# Fitting a nanobody to a lambda repressor-like protein

How do you bind a surface where oily and charged groups sit side by side? Our site is a patch of helices and loops in which alanines, valines and prolines alternate with glutamines, glutamates and arginines. A binder has to cover the nonpolar parts without stranding the polar ones, which give up their water when buried. The target is a lambda repressor-like protein from unclassified Guernseyvirinae, possibly just one domain of it.

Target sequence: MAVNKPKISPLAQRIEAQLVVKGITQADLVRSSGVSQGMLNHLRGGRVGLVDCIKIFNLADALDCDARWLATGEHKK

Starting nanobody: QVQLVESGGGLVQAGGSLRLSCAASGSTISSFLMGWYRQAPGKQRELVAAIDGREPIGYADSVKGRFTLSRDNAKNTVYLQMNSLKPEDTAVYYCNVASEYDYWGQGTQVTVSS

Folding the sequences together gives this model.
Amino acid sequence: MAVNKPKISPLAQRIEAQLVVKGITQADLVRSSGVSQGMLNHLRGGRVGLVDCIKIFNLADALDCDARWLATGEHKK
Amino acid sequence: QVQLVESGGGLVQAGGSLRLSCAASGSTISSFLMGWYRQAPGKQRELVAAIDGREPIGYADSVKGRFTLSRDNAKNTVYLQMNSLKPEDTAVYYCNVASEYDYWGQGTQVTVSS
Repeated sequence: MAVNKPKISPLAQRIEAQLVVKGITQADLVRSSGVSQGMLNHLRGGRVGLVDCIKIFNLADALDCDARWLATGEHKK
Repeated sequence: QVQLVESGGGLVQAGGSLRLSCAASGSTISSFLMGWYRQAPGKQRELVAAIDGREPIGYADSVKGRFTLSRDNAKNTVYLQMNSLKPEDTAVYYCNVASEYDYWGQGTQVTVSS
């Protein structure tokens, strides 16, 4: 079974990086961001094409990272 | 377009070391999140170490103190130095770049025997 390279969006990867690096669980993220567990499952699995901008800001606050970076991958200079 | 090529995997005894390389071509990657992920048979993929160009470098708790991530911007290459290897580190290791697109390497097998 050759193919266990799941499709991962860049947003999913940045969320994953923050969870792992900062020791944040998904349950903690649900509580602090207000983004549902179902939505986070979709985001972390790369299955979401569009994300409510308010959710991006709430996730960035909860992940203690920059919202522009979370959304685009680019840090503000 | 970014192309990623991993190398440096292999078989090593517990306590040993390996150095993985991820060479990028097609575009400069120094401003984007780069990550090493690993996936053991029957397990979900997990992030091991990440670097984004704004420091600091991040590590999963399971590898802190044993793995060191570094970057050579002149060679557009990221390295993962893995020391004090344990059998539970056995996995396929994947390099990833998260820009506006999702780029993955082919993976390199690391096997740690006890």

Every structure and every change in binding here is computed, by a model judging predicted interfaces, and none is measured. Residues are numbered sequentially along each chain, not by an antibody scheme. Each trial mutates the template, meaning the best nanobody so far, and is compared with it.

## Trial 1: L33→Q and S99→Y

We begin with a polar amide for the leucine in CDR1 and an aromatic ring for a serine in CDR3. The starting nanobody cannot be placed reliably on the target, so we cannot say what either residue touches.

The variant comes out behind in the prediction. Its placement is just as uncertain, leaving no contacts to explain why.

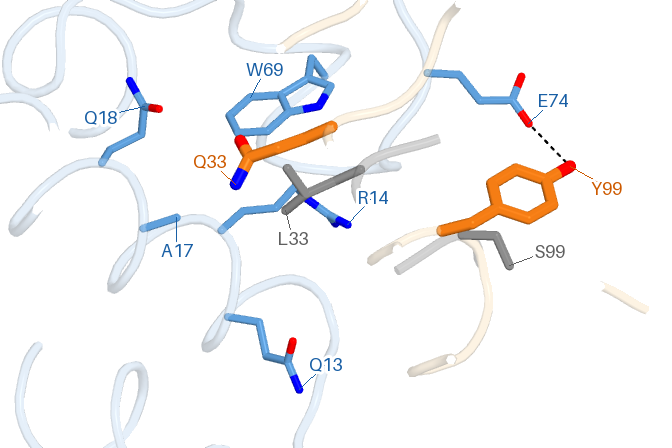
L33→Q and S99→Y near the target's Q13, R14 and A17, with old side chains gray, new ones orange and target residues blue. Dashes in these pictures mark polar contacts in a single prediction; the discussion ignores those that don't recur across predictions.

## Trial 2: S31→R and D52→K

Both mutations, in CDR1 and CDR2, add positive charge. Neither old residue has a known partner.

This is a poorer predicted binder. It finds no dependable position either, so we cannot tell whether charge is the trouble.

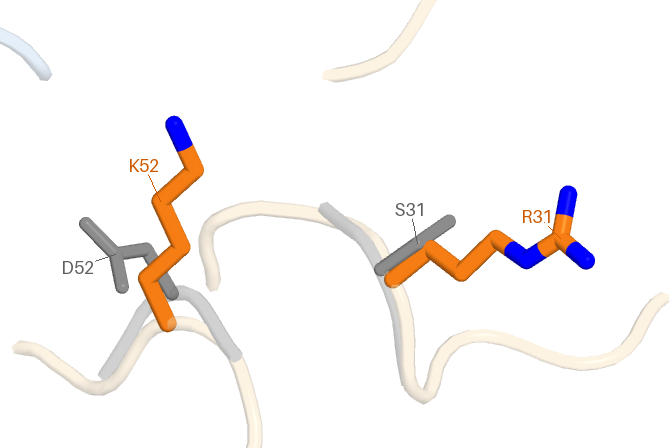
S31→R and D52→K, with the old binder laid onto the new pose and no target residue near enough to draw.

## Trial 3: A98→Y and Y101→F

In CDR3, an alanine grows into a tyrosine and a tyrosine loses its hydroxyl. Their original contacts are unknown.

The prediction puts the pair behind. The complex is still unresolved, and we keep the starting sequence.

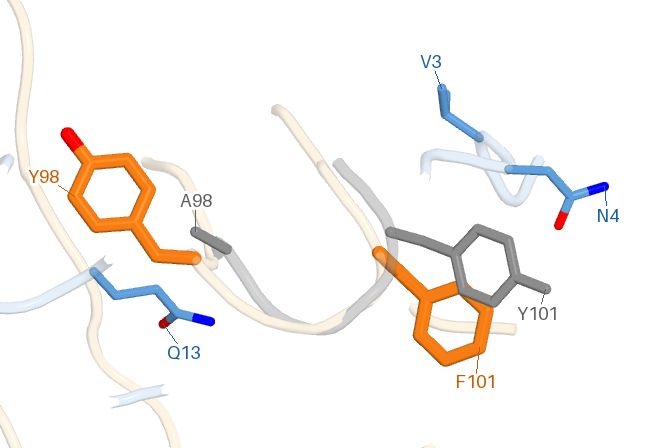
A98→Y and Y101→F, with the old binder laid onto the new pose beside the target's V3, N4 and Q13.

## Trial 4: N96→F and V97→L

At the base of CDR3, an amide becomes an aromatic ring and its neighbor gains a carbon. Again, we have no reliable contacts for the old residues.

The variant comes out far ahead in the prediction, and we now have a credible complex. F96 rests against the target's helical Q13, which L97 only grazes. A flat ring can cover a glutamine side chain, and that may help seat the nanobody, though this trial cannot separate the two mutations. Both enter the template.

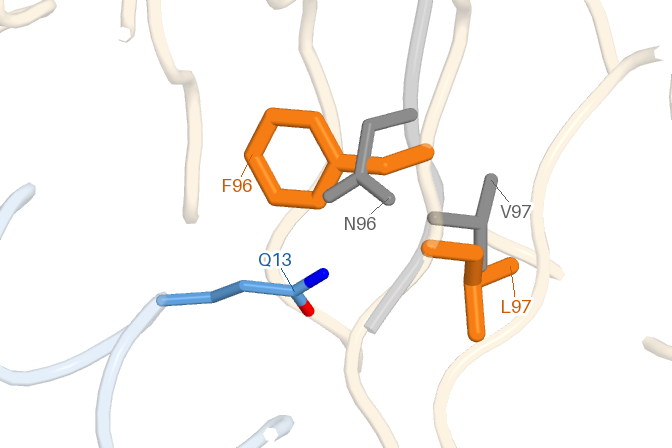
N96→F and V97→L beside the target's Q13.

## Trial 5: D52→Y and R54→K

In CDR2, D52 lies against the target's W69 and H75 and hydrogen-bonds to both. R54 leans on that same histidine and bonds to the backbone of the target's K76.

The result is a much poorer predicted binder, with no trustworthy placement. Tyrosine may be too long to reproduce the aspartate's bonds, and lysine keeps arginine's charge without its flat, multi-donor tip. Either could be responsible.

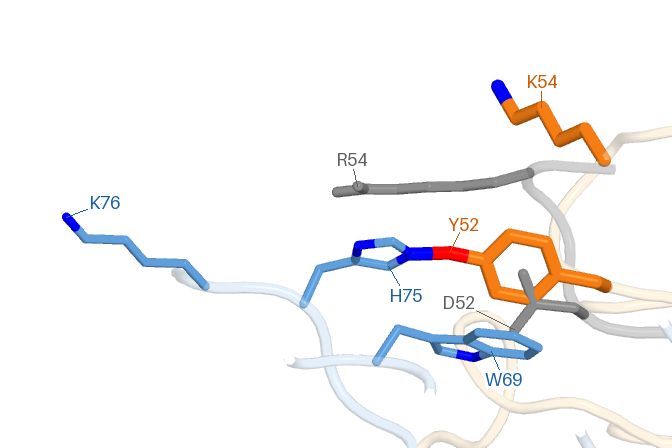
D52→Y and R54→K with the target's W69, H75 and K76.

## Trial 6: L33→K and R54→M

L33 sits against the target's helical R14 and A17, and it gains a charge. R54, which contacts the target's H75 and K76, loses one.

This pair falls far behind in the prediction, and the binding position becomes uncertain. Lysine would bring a positive charge close to the target's R14, while methionine cannot donate R54's hydrogen bond. Both are plausible costs.

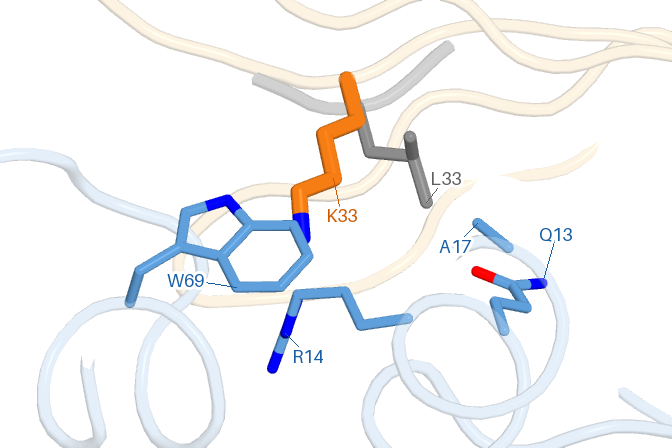
L33→K, laid onto the earlier pose, near the target's R14 and A17.

## Trial 7: L33→F

Now L33 changes alone, staying hydrophobic but growing larger where it meets the target's R14 and A17.

We get a far poorer predicted binder that no longer docks convincingly. Hydrophobicity alone is apparently not enough here. Leucine's branched shape probably fits against the helix in a way that a rigid ring does not.

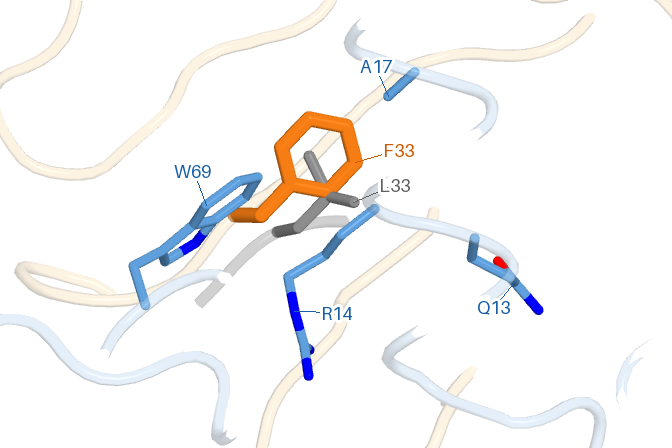
L33→F among the target's Q13, R14, A17 and W69.

## Trial 8: D52→T and F96→N

Threonine replaces the aspartate bonded to the target's W69 and H75. F96, which covers the target's Q13, returns to asparagine.

In the prediction, the variant trails by a wide margin and has no settled position. It gives up a carboxylate at one end of the interface and a ring elsewhere, so we cannot apportion the loss.

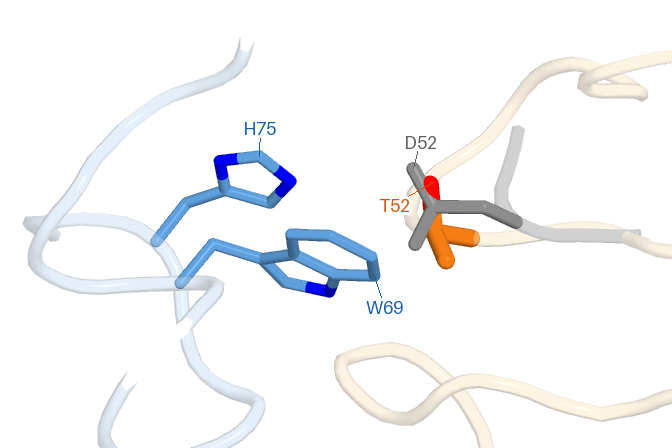
D52→T beside the target's W69 and H75.

## Trial 9: F32→N and R54→K

F32, in CDR1, rests on the target's loop at G73 and E74. R54 reaches H75 and K76 just along that chain.

The prediction leaves this design far behind, with its placement in doubt. Asparagine offers the loop less surface than a ring does, but the lysine could matter as much.

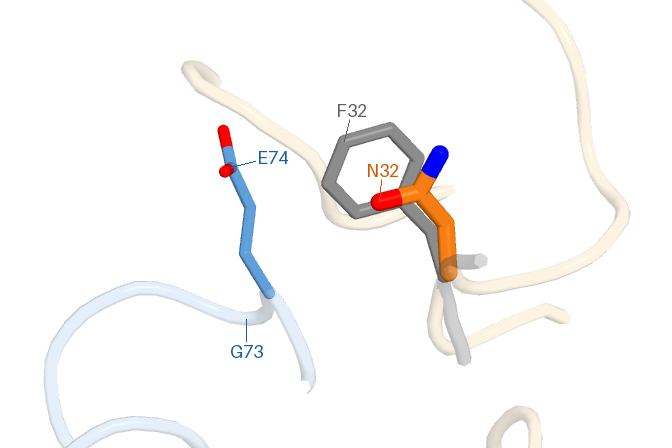
F32→N, laid onto the earlier pose, at the target's G73 and E74.

## Trial 10: Y101→W and D102→Y

Both CDR3 residues get bulkier. Y101 only brushes the target's P10, while D102 sits against it.

The outcome is a much poorer predicted binder, for which no reliable complex emerges. Aromatic rings often pair well with proline, but these may crowd the start of the target's helix, or the carboxylate may be missed.

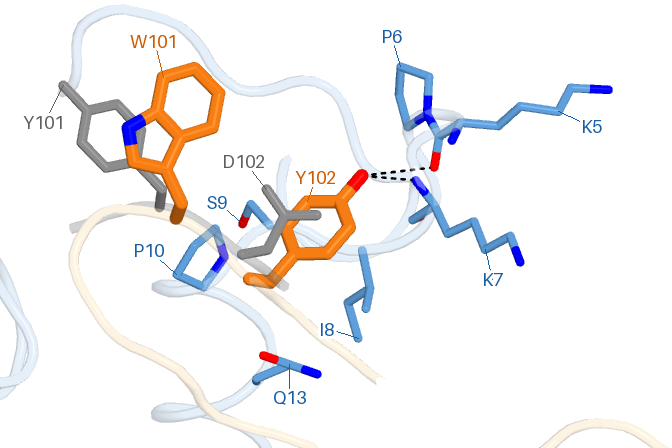
Y101→W and D102→Y near the target's stretch from K5 to P10, and Q13.

## Trial 11: F32→H and R54→D

Histidine puts a smaller, more polar ring where F32 meets the target's G73 and E74. Aspartate reverses the charge of R54, which contacts the target's H75 and K76.

The pair lands far behind in the prediction, without a dependable position. Every R54 replacement has been costly, which suggests a role for arginine, but each has come with a second mutation.

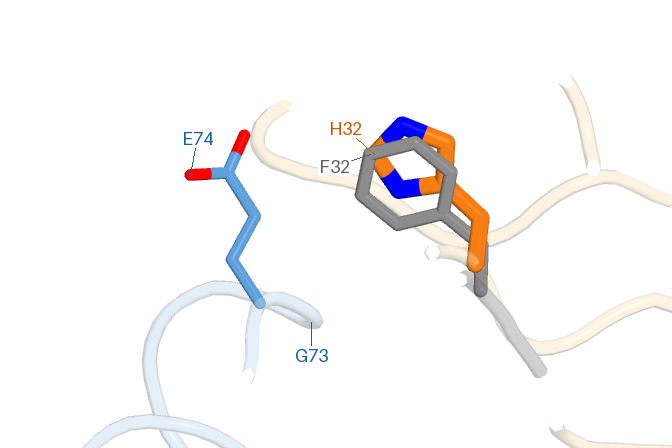
F32→H at the target's G73 and E74.

## Trial 12: P56→K and E100→R

P56, in CDR2, makes glancing contact with the target's V21. E100, in CDR3, shares a backbone hydrogen bond with the target's T72, and its side chain lies near the target's E74, another negative charge.

This variant is a better predicted binder. R100 keeps the backbone bond, settles against T72 and forms a salt bridge with E74, although it also nears the target's positive R68. K56 touches as lightly as the proline did. Elsewhere, the binder's R45 pairs with the target's E16, and R54 loses its bond to the target's K76.

Turning repulsion into attraction is the likeliest explanation, though R100 is not tested alone. We carry both mutations forward.

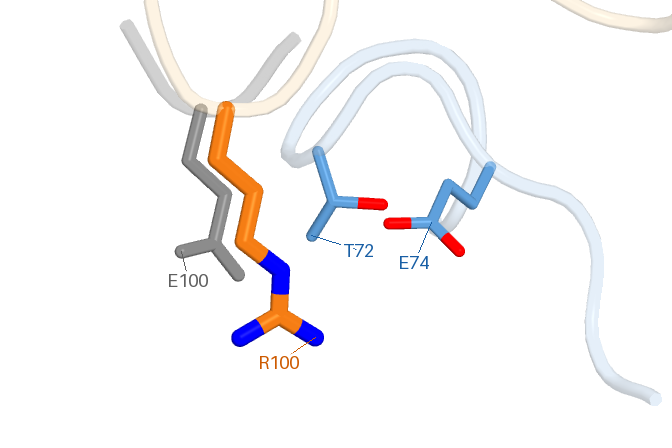
E100→R with the target's T72 and E74.

## Trial 13: G58→M

G58, in CDR2, just reaches the target's helical V20 and V21. Methionine adds a long, nonpolar side chain there.

The design comes out far behind in the prediction. M58 does contact the target's A17, V20 and V21, but the binder's L47, A50 and D52 lose their packing with the target's V20, A17 and W69, respectively. The methionine may act as a wedge, making its own contacts at the expense of its neighbors'.

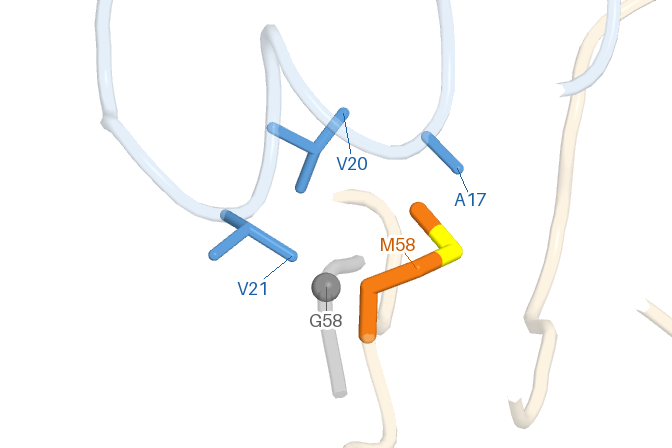
G58→M facing the target's A17, V20 and V21.

## Trial 14: A98→N

A98, in CDR3, lies against the target's P10 and Q13, and its backbone hydrogen-bonds to the target's R14. Asparagine adds a small amide.

The prediction puts this one ahead. N98 bonds to the backbone of P10 and to both Q13 and R14, and it also rests against R14. An amide both donates and accepts hydrogen bonds, which probably suits this polar stretch of helix. The gain comes even though the binder's F32 loses contact with the target's G73 and E74. N98 joins the template.

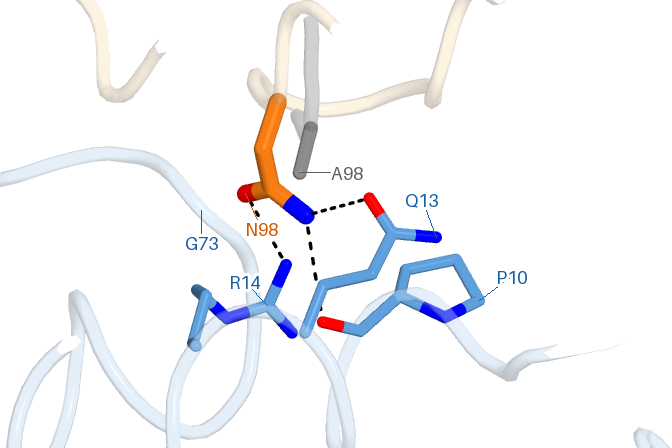
A98→N among the target's P10, Q13, R14 and G73.

## Trial 15: F96→N

This time F96, the ring against the target's Q13, reverts to asparagine on its own.

That makes a far poorer predicted binder. N96 hardly reaches Q13, and the binder's framework suffers too: Y37 lets go of the target's I8 and E16, and R45 loses its bond to the backbone of the target's P6. With L97 still present, we can say that phenylalanine matters in its own right, perhaps by supporting the surrounding interface.

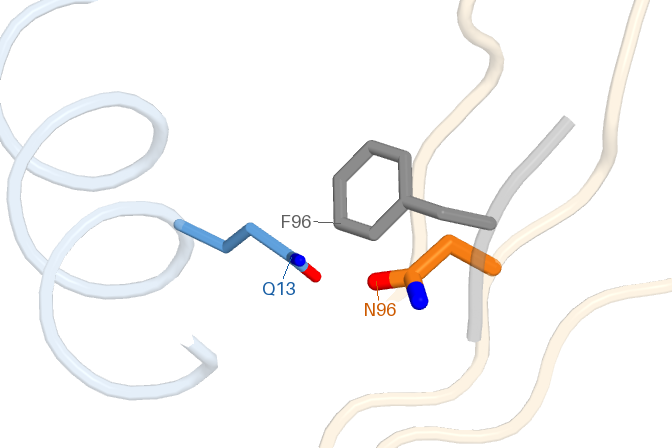
F96→N beside the target's Q13.

## Trial 16: A50→R

A50, in CDR2, meets the target's A17, one methyl side chain against another. Arginine is long and charged.

The variant drops far behind in the prediction and cannot be placed with confidence. Most likely the two surfaces come too close here to admit so large a group, and the nonpolar patch offers little to its charge.

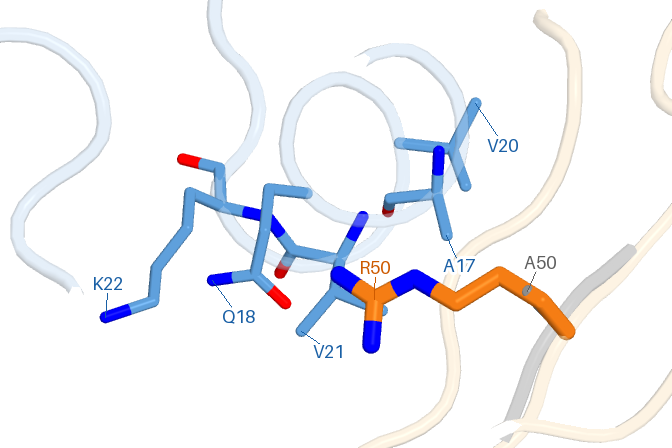
A50→R, laid onto the earlier pose, near the target's A17, Q18, V20, V21 and K22.

## Trial 17: F96→L

Leucine keeps position 96 hydrophobic but removes the ring that lies on the target's Q13.

It is a much poorer predicted binder. L96 still contacts Q13, yet the binder's R45 loses its hold on the target's P6 and I8. Since asparagine and leucine both fall short, the size or flatness of phenylalanine seems to be what counts.

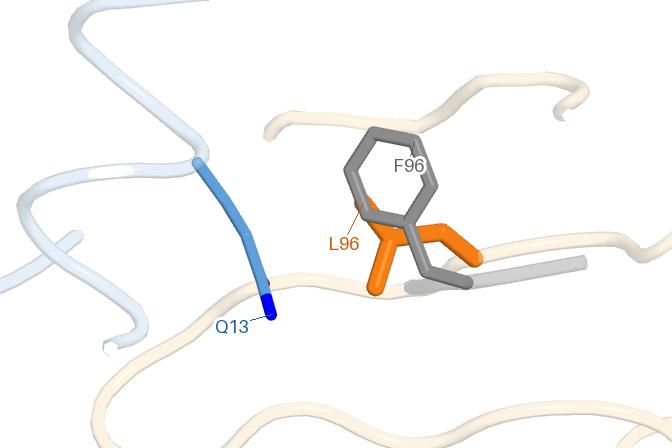
F96→L beside the target's Q13.

## Trial 18: Y59→H and N98→S

Y59, in CDR2, only skims the target's V20. N98 hydrogen-bonds to the target's P10, Q13 and R14.

Together, the mutations come out far behind in the prediction. H59 skims V20 as before, but S98 keeps only the bond to R14, and the binder's D102 loses its grip on Q13. Serine is probably too short to span the network, though we cannot exclude a cost from the histidine.

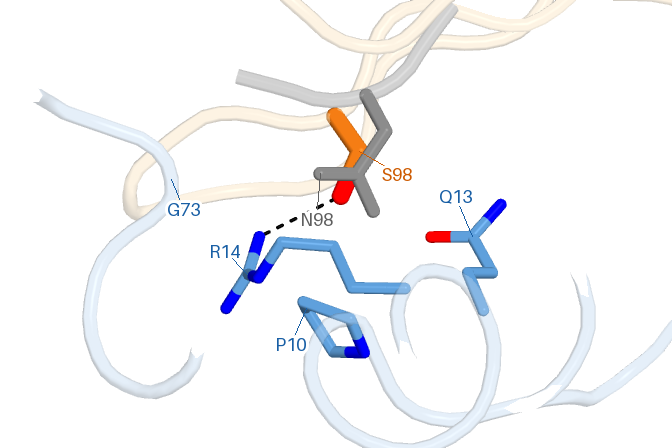
N98→S among the target's P10, Q13, R14 and G73.

## Trial 19: I57→N and D102→F

I57, in CDR2, lightly touches the target's V21. D102 lies against the target's P10 and Q13 and hydrogen-bonds to the glutamine.

We end up with a far poorer predicted binder, and the nanobody shifts on the target. N57 remains peripheral, while F102 meets the target's I8 and Q13 without the hydrogen bond. The binder's Y37 gains a bond to Q13, but both Y37 and R45 lose contact with I8. The ring may be displacing the framework, although the two mutations are not separated.

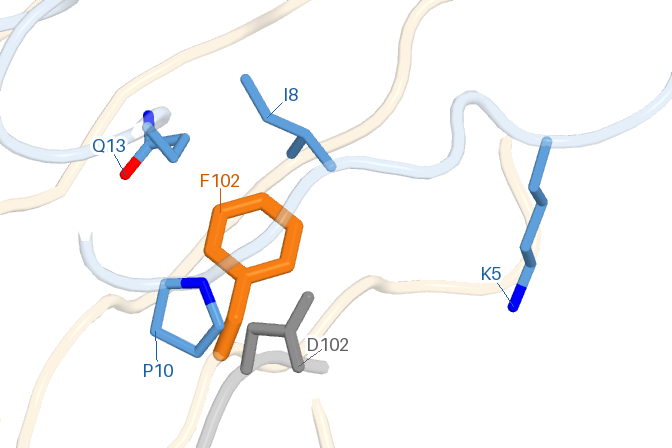
D102→F near the target's K5, I8, P10 and Q13.

## The design with N96→F, V97→L, P56→K, E100→R and A98→N

The best design overall is the template from trial 14. It is a far better predicted binder than the starting nanobody, and its interface is modelled with confidence.

Final sequence: QVQLVESGGGLVQAGGSLRLSCAASGSTISSFLMGWYRQAPGKQRELVAAIDGREKIGYADSVKGRFTLSRDNAKNTVYLQMNSLKPEDTAVYYCFLNSRYDYWGQGTQVTVSS

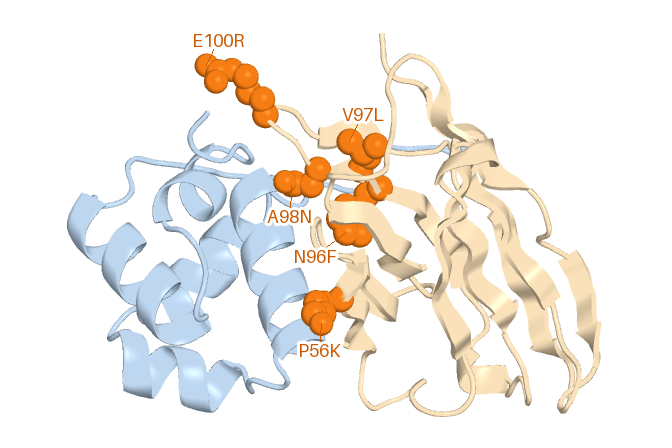
The final complex, with the target pale blue, the binder pale orange and the side chains that differ from the start as orange spheres.

## What this target wants from a binder

The predictions favor an interface built around the target's P10, Q13 and R14. On the binder, that means a phenylalanine at 96 to cover Q13 and an asparagine at 98 to bond with all three. An aspartate at 102 adds another bond to Q13. Near the target's E74, they favor arginine over glutamate at 100, though that evidence comes from a paired mutation and the final model shows packing there rather than a salt bridge.

Around the target's A17, the modelled fit favors modest side chains: leucine at 33, alanine at 50 and glycine at 58. The binder's framework carries much of the rest, although it is never mutated here. Its Y37, R45, Y94 and W104 together cover the target's K5, P6 and I8, while its Y37 and L47 meet the target's E16.

The predictions argue against adding bulk at binder positions 33, 50 or 58, and against trading the ring at 96 for a smaller group. More tentatively, they discourage aromatics at 102 and replacing F32, D52 or R54. Above all, they favor side chains that make their own contacts while leaving their neighbors' in place.